Engineer: How does a small protein grip a surface where charged side chains and exposed backbone mingle with a few hydrophobic residues? Polar groups there give up water on binding and need partners in return. The target is a gammaproteobacterial tRNA (guanine-N(1)-)-methyltransferase, with this sequence: MLINVISIFPKMFDIIKDYGITKRAIQKHLVKINVLNPRKFTKNKYKNIDDRPYGGGPGMIMTAEPLFLAINQAKSLSSNPVKVFYLSPQGKKLDQSKIMELSHQKHIILLCGRYEGIDERLLISKIIDEEISIGDYVLSGGELPAMVLIDSICRVTPGVLKNSKAIQEDSFYNGLLDYPHYTRPKCFNCIKIPNILLSGNHSEIKRWRLKQSLTKTWLKRPDLLNKLILTKEQESILHECQSKMDKPKI

The starting design is a 91-residue minibinder: GYFIKVKFKSNEDFKKFAYKLRDKSDDYLFFFQLSDNGYLPGNVYKRENGDEIPVYHIFFDKEGIKIYPLNFYDEEEFEKFKKLLKKLKKE

Analyst: All structures and binding effects here are computed, and only experiments could confirm them. Each step modifies the incumbent, the best design so far.

Engineer: Tell me what changing binder Phe31 to Tyr and His57 to Asn does to affinity.

Analyst: It raises predicted affinity, making this the incumbent. On strand 2, Tyr31 still rests against target Asn174 and Thr231 and also reaches Gln234, polar surroundings that may suit its hydroxyl. On strand 4, the smaller Asn57 loses target Met100 but keeps hydrogen bonds to His104 and Tyr173. Neither change can be credited separately.

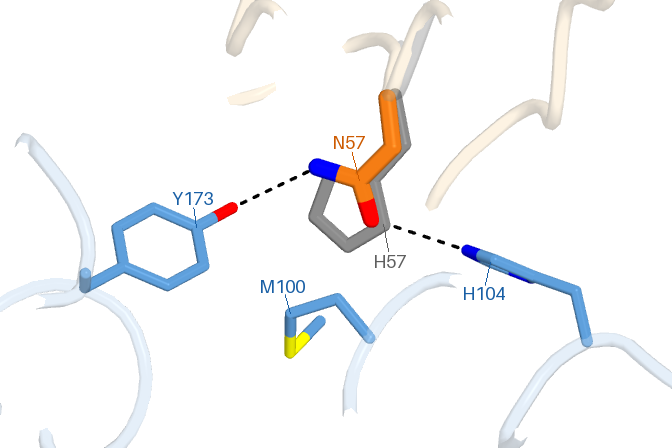
Binder His57 to Asn near target Met100, His104 and Tyr173, with the old side chain gray, the new one orange and target residues blue. Only one of the repeated predictions is pictured each time, with dashes for its possible hydrogen bonds; the text counts only contacts that most of the models share.

Engineer: Should I expect Ala18 to Val, Arg22 to Asp and Phe59 to Met to leave binding intact?

Analyst: Expect it to be far worse, with no reliable placement on the target. In helix 1, Ala18 only grazes target Ile229, but Arg22 bonds to the target's Leu230 backbone and forms a salt bridge with Glu235, which aspartate could repel. Met59 also replaces a ring lying against target Met100 and Glu101.

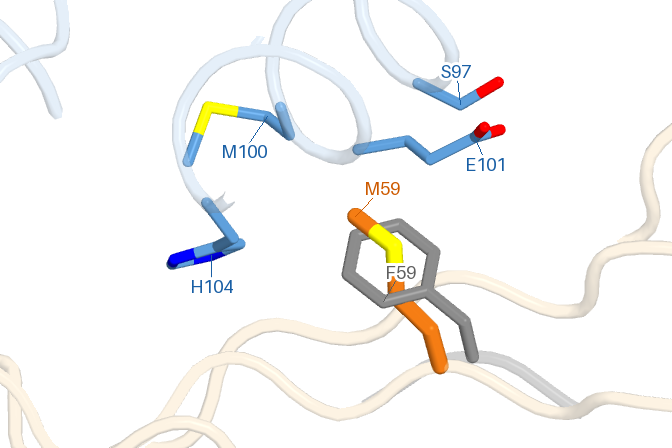
Binder Phe59 to Met beside target Met100 and Glu101.

Engineer: Is Tyr45 to Phe with Asn71 to Ile an improvement or a regression?

Analyst: A large predicted regression, leaving the new contacts uncertain. Tyr45, on strand 3, touches target Gln168 and hydrogen-bonds to Asn174. Losing its hydroxyl may matter, though I cannot exclude loop residue 71, which brushes target Pro158 and Ser164.

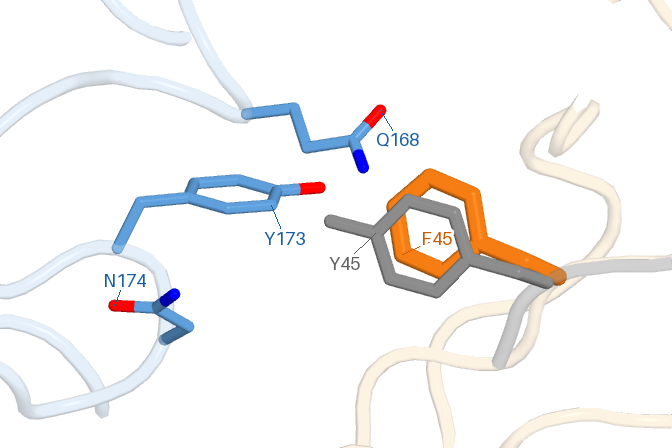
Binder Tyr45 to Phe beside target Gln168 and Asn174.

Engineer: Do Lys15 to Asn and Asn37 to Tyr impair binding?

Analyst: Yes, predicted binding is severely impaired, and no dependable complex emerges. Helical Lys15 only skims target Ile229, as loop residue Asn37 does target Lys92, so the contacts do not explain this.

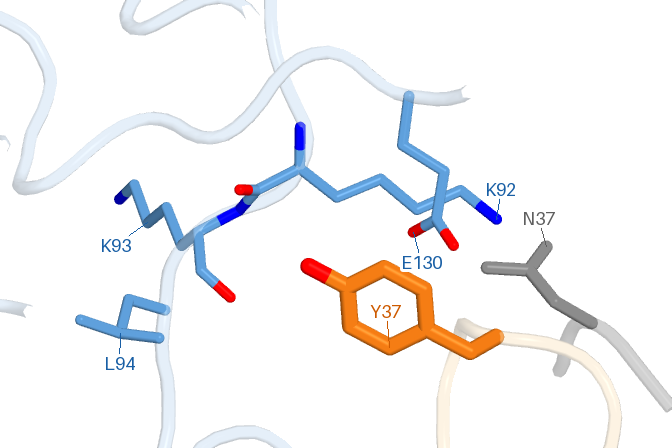
Binder Asn37 to Tyr, overlaid on the earlier design's pose, near target Lys92, Lys93 and Leu94.

Engineer: How do Tyr31 to Leu and Asn57 to Gln affect the favorability of binding?

Analyst: It drops sharply in the prediction, and the geometry is unresolved. Leucine may not span target Asn174, Thr231 and Gln234 as the ring does, while glutamine's extra carbon could misalign the amide with target His104 and Tyr173.

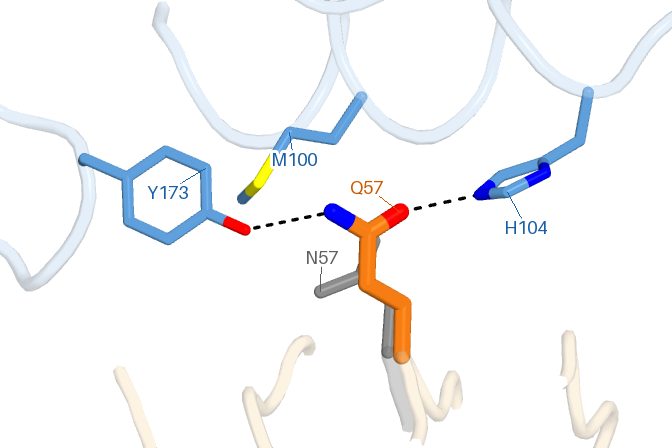
Binder Asn57 to Gln beside target His104 and Tyr173.

Engineer: Which way does affinity move with Gln33 to Ile, Asn57 to Phe and Asn71 to Asp?

Analyst: Far downward, as computed, without a trustworthy pose. Phe57 cannot reproduce asparagine's hydrogen bonds, and branched Ile33 may fit poorly where glutamine meets target Gly175 and Leu228. Binder position 71 has little contact to lose.

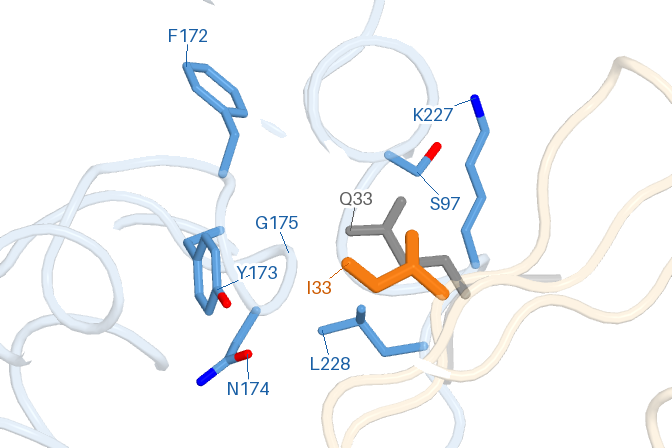
Binder Gln33 to Ile near target Tyr173, Gly175 and Leu228.

Engineer: Tell me what Phe32 to Ala, Asn37 to Gln and Leu70 to Phe do to affinity.

Analyst: They greatly lower predicted affinity and leave the placement uncertain. Phe32, on strand 2, holds target Ile229 through packing and a backbone hydrogen bond. Alanine could keep the bond but offers little hydrophobic surface. The two loop residues have only marginal contacts beforehand.

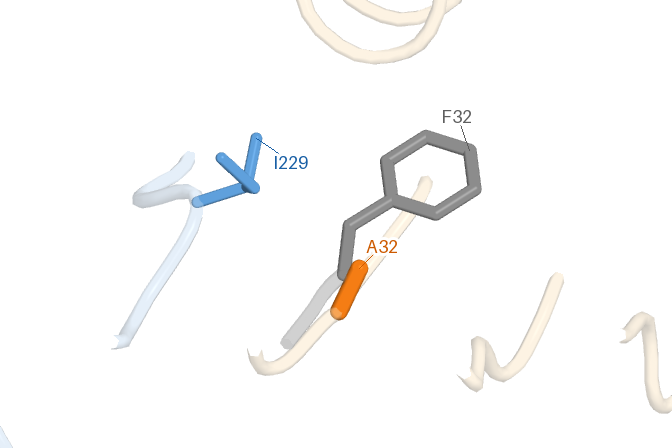
Binder Phe32 to Ala beside target Ile229.

Engineer: Should I expect Lys15 to Ile, Phe32 to Val and Asn57 to Ser to alter binding?

Analyst: Yes, expect it to be much worse, with no settled arrangement. Binder positions 15 and 32 both face target Ile229, which valine may cover less well than a ring. Serine may also be too short to bridge target His104 and Tyr173.

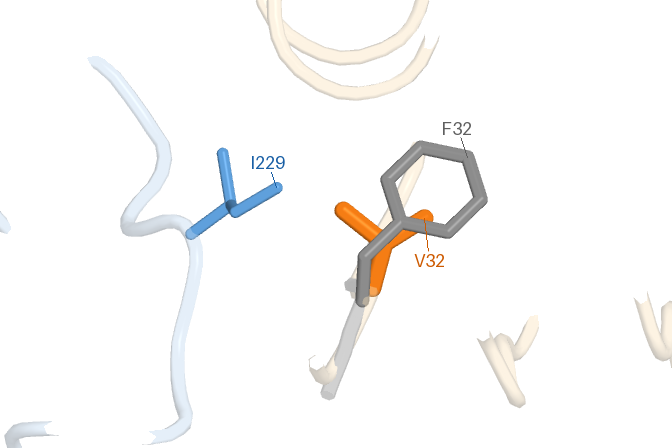
Binder Phe32 to Val beside target Ile229.

Engineer: Is Asn43 to Met with Tyr68 to Leu an advance on the incumbent or a regression?

Analyst: A severe predicted regression, with no reliable new contacts. On strand 3, Asn43 hydrogen-bonds to target Asn174 and the Tyr173 backbone. On strand 5, Tyr68 leans on target His104 and bonds to Gln105. Nonpolar replacements probably leave those polar partners unsatisfied.

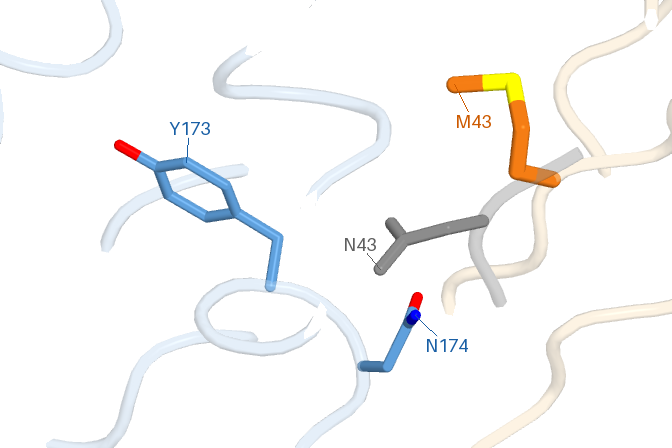
Binder Asn43 to Met beside target Tyr173 and Asn174.

Engineer: Do Arg22 to Tyr and Tyr68 to Val impair binding?

Analyst: Yes, heavily in the prediction, which yields no convincing complex. Tyr22 has no positive charge for target Glu235, and Val68 probably falls short of target His104 and Gln105.

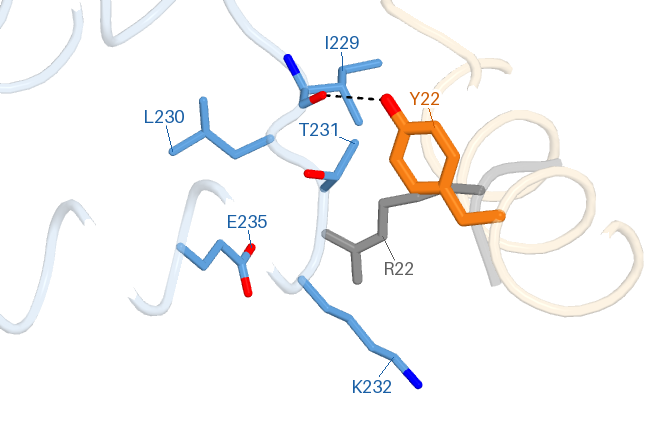
Binder Arg22 to Tyr near target Leu230, Thr231 and Glu235.

Engineer: How is the favorability of binding affected by Tyr31 to Asn and Asn57 to Phe?

Analyst: Its computed value falls steeply, and the binder's position is unclear. Asn31 may sacrifice the ring's packing around target Thr231, while Phe57 puts nonpolar bulk where an amide bonds to target His104 and Tyr173.

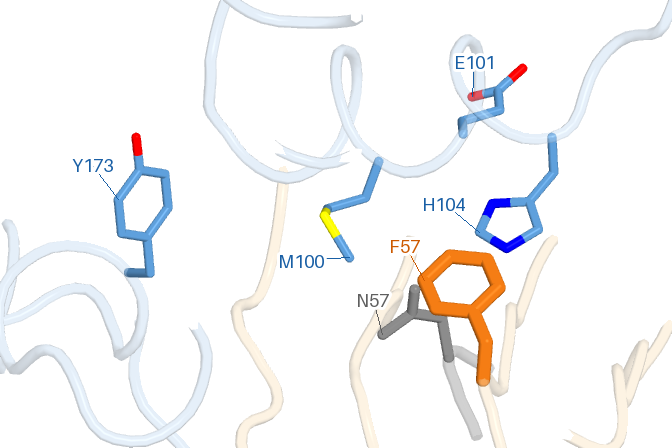
Binder Asn57 to Phe near target Met100, His104 and Tyr173.

Engineer: Which direction does affinity take with Leu34 to Met, Asp36 to Asn and Pro41 to Ala?

Analyst: Upward, as predicted, so all three join the incumbent. Loop residue Asp36 has no steady contact, whereas Asn36 hydrogen-bonds to target Lys227 and the Lys93 backbone, and its own backbone bonds to target Asp95. A neutral amide may approach that acid more easily. Met34 keeps its backbone pairing and packing with target Lys227, and Ala41 still touches target Ser97. Nearby, binder Ser35 gains a bond to target Asp95, though binder Gln33 leaves target Leu228. The contacts point toward Asn36 without isolating it.

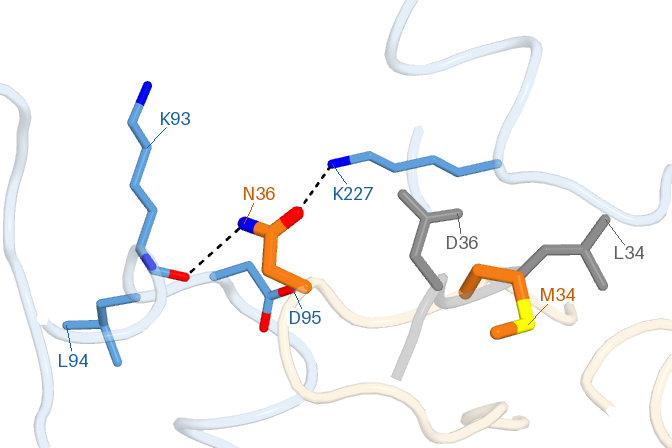
Binder Asp36 to Asn and Leu34 to Met near target Lys93, Asp95 and Lys227, with the old binder overlaid on the new pose.

Engineer: Tell me what Arg22 to Ala and Gln33 to Lys do to affinity.

Analyst: They lower predicted affinity drastically, leaving no dependable pose. Alanine cannot keep arginine's links to target Leu230 and Glu235. Gln33 bonds to the target's Tyr173 backbone in the incumbent, and a longer, charged lysine may fit badly there.

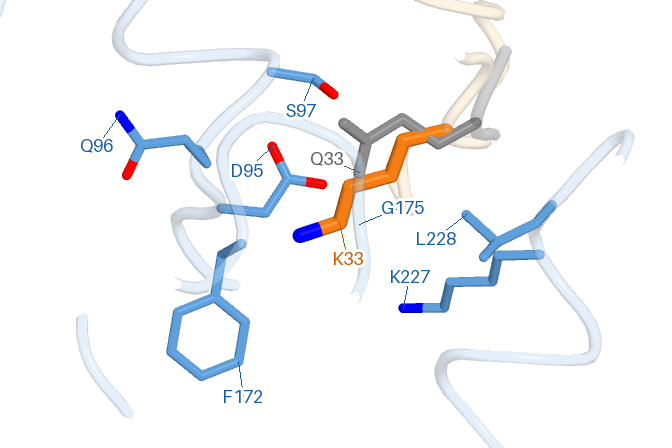
Binder Gln33 to Lys, overlaid on the earlier design's pose, near target Phe172, Gly175 and Lys227.

Engineer: Should I expect Lys15 to Met and Tyr39 to Gly to preserve binding or change it?

Analyst: Expect it to stay about the same, so the incumbent stands. Met15 touches target Ile229 as lysine does. Gly39, on strand 3, loses tyrosine's contacts with target Ser97, Lys98 and Glu101. A new salt bridge from binder Lys66 to target Glu101 may compensate.

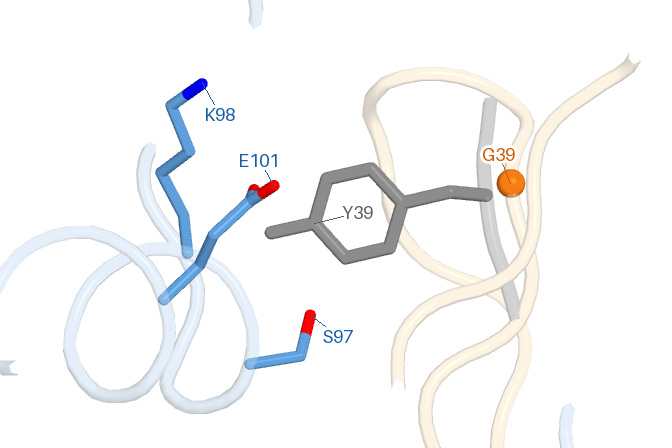
Binder Tyr39 to Gly beside target Ser97, Lys98 and Glu101.

Engineer: Is Asn37 to Asp with Glu52 to Trp an improvement or a regression?

Analyst: Neither; predicted binding is on par, and the changes are not kept. Asp37 gains a salt bridge with target Lys98 but sits near target Glu101 and Glu130. Trp52, on strand 4, gives up a salt bridge with target Lys206. Gains and losses plausibly cancel.

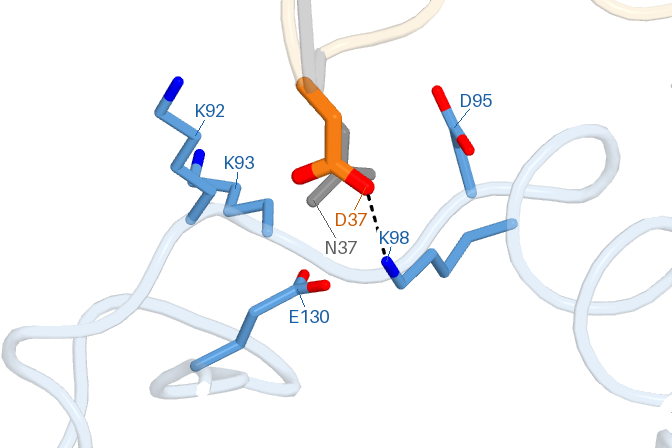
Binder Asn37 to Asp near target Lys98 and Glu130.

Engineer: Do Tyr31 to Leu and Ser35 to Pro impair binding?

Analyst: Yes, modelled binding is weaker. Leu31 retains target Asn174 but loses Thr231 and Gln234. Pro35, also on strand 2, trades a hydrogen bond with target Asp95 for packing against Ser97. Either loss could contribute, as could proline's constrained backbone.

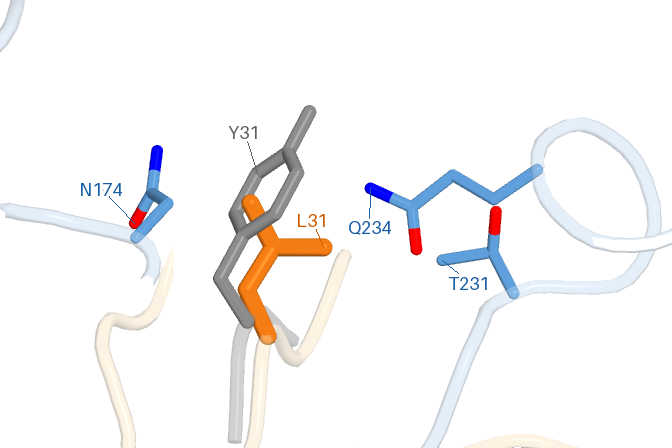
Binder Tyr31 to Leu beside target Asn174, Thr231 and Gln234.

Engineer: How do Ile4 to Leu and Asn37 to Tyr affect the favorability of binding?

Analyst: It rises in the prediction, and both are kept. Asn37 touches only target Lys98, while Tyr37 also lies against target Lys92, Lys93, Leu94 and Ile132 and bonds to the Lys92 backbone. Lysine's hydrocarbon stretch can suit an aromatic ring. Position 4, on strand 1, has no steady target contact either way, but could act through the fold. Tyr37's earlier poor showing may reflect the accompanying Asn15, or a loop that still carries Asp36.

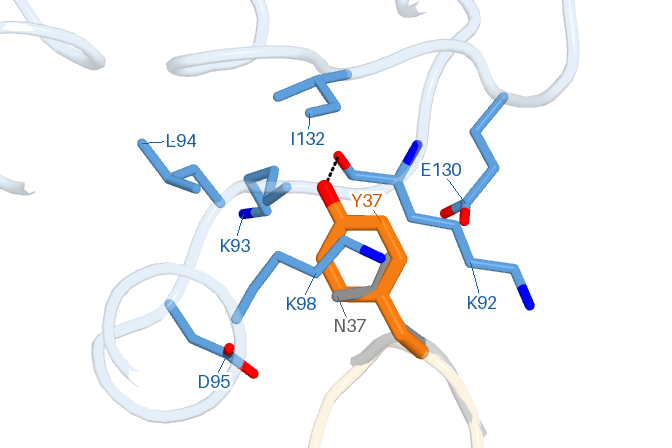
Binder Asn37 to Tyr among target Lys92, Lys93, Leu94, Lys98 and Ile132.

Engineer: Which design is best overall?

Analyst: This incumbent, predicted to bind far better than the start. It carries Leu4, Tyr31, Met34, Asn36, Tyr37, Ala41 and Asn57: GYFLKVKFKSNEDFKKFAYKLRDKSDDYLFYFQMSNYGYLAGNVYKRENGDEIPVYNIFFDKEGIKIYPLNFYDEEEFEKFKKLLKKLKKE

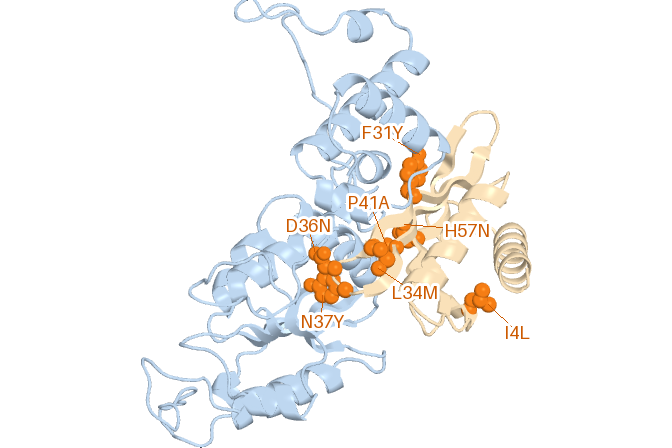
The final complex, with the target pale blue, the binder pale orange and side chains that differ from the start as orange spheres.

Engineer: What does this target want from a binder?

Analyst: The predictions favor a strand whose backbone, at positions 32 and 34, pairs with target Ile229 and Lys227, supported by aromatic rings at binder 31 and 32. In the following loop, they favor a neutral amide at 36 beside target Asp95 and a tyrosine at 37 against the target's lysines. Binder Arg22 supplies a positive charge for target Glu235. Binder Gln33, Asn43, Tyr45, Asn57 and Tyr68 supply hydrogen bonds around target Tyr173, Asn174, His104 and Gln105.

Binder positions 39 and 52 appear more tolerant. Because the changes come in groups, each preference is an inference, but the predictions argue against removing the charge at 22, shrinking the rings at 31, 32 or 68, or making those hydrogen-bonding side chains nonpolar.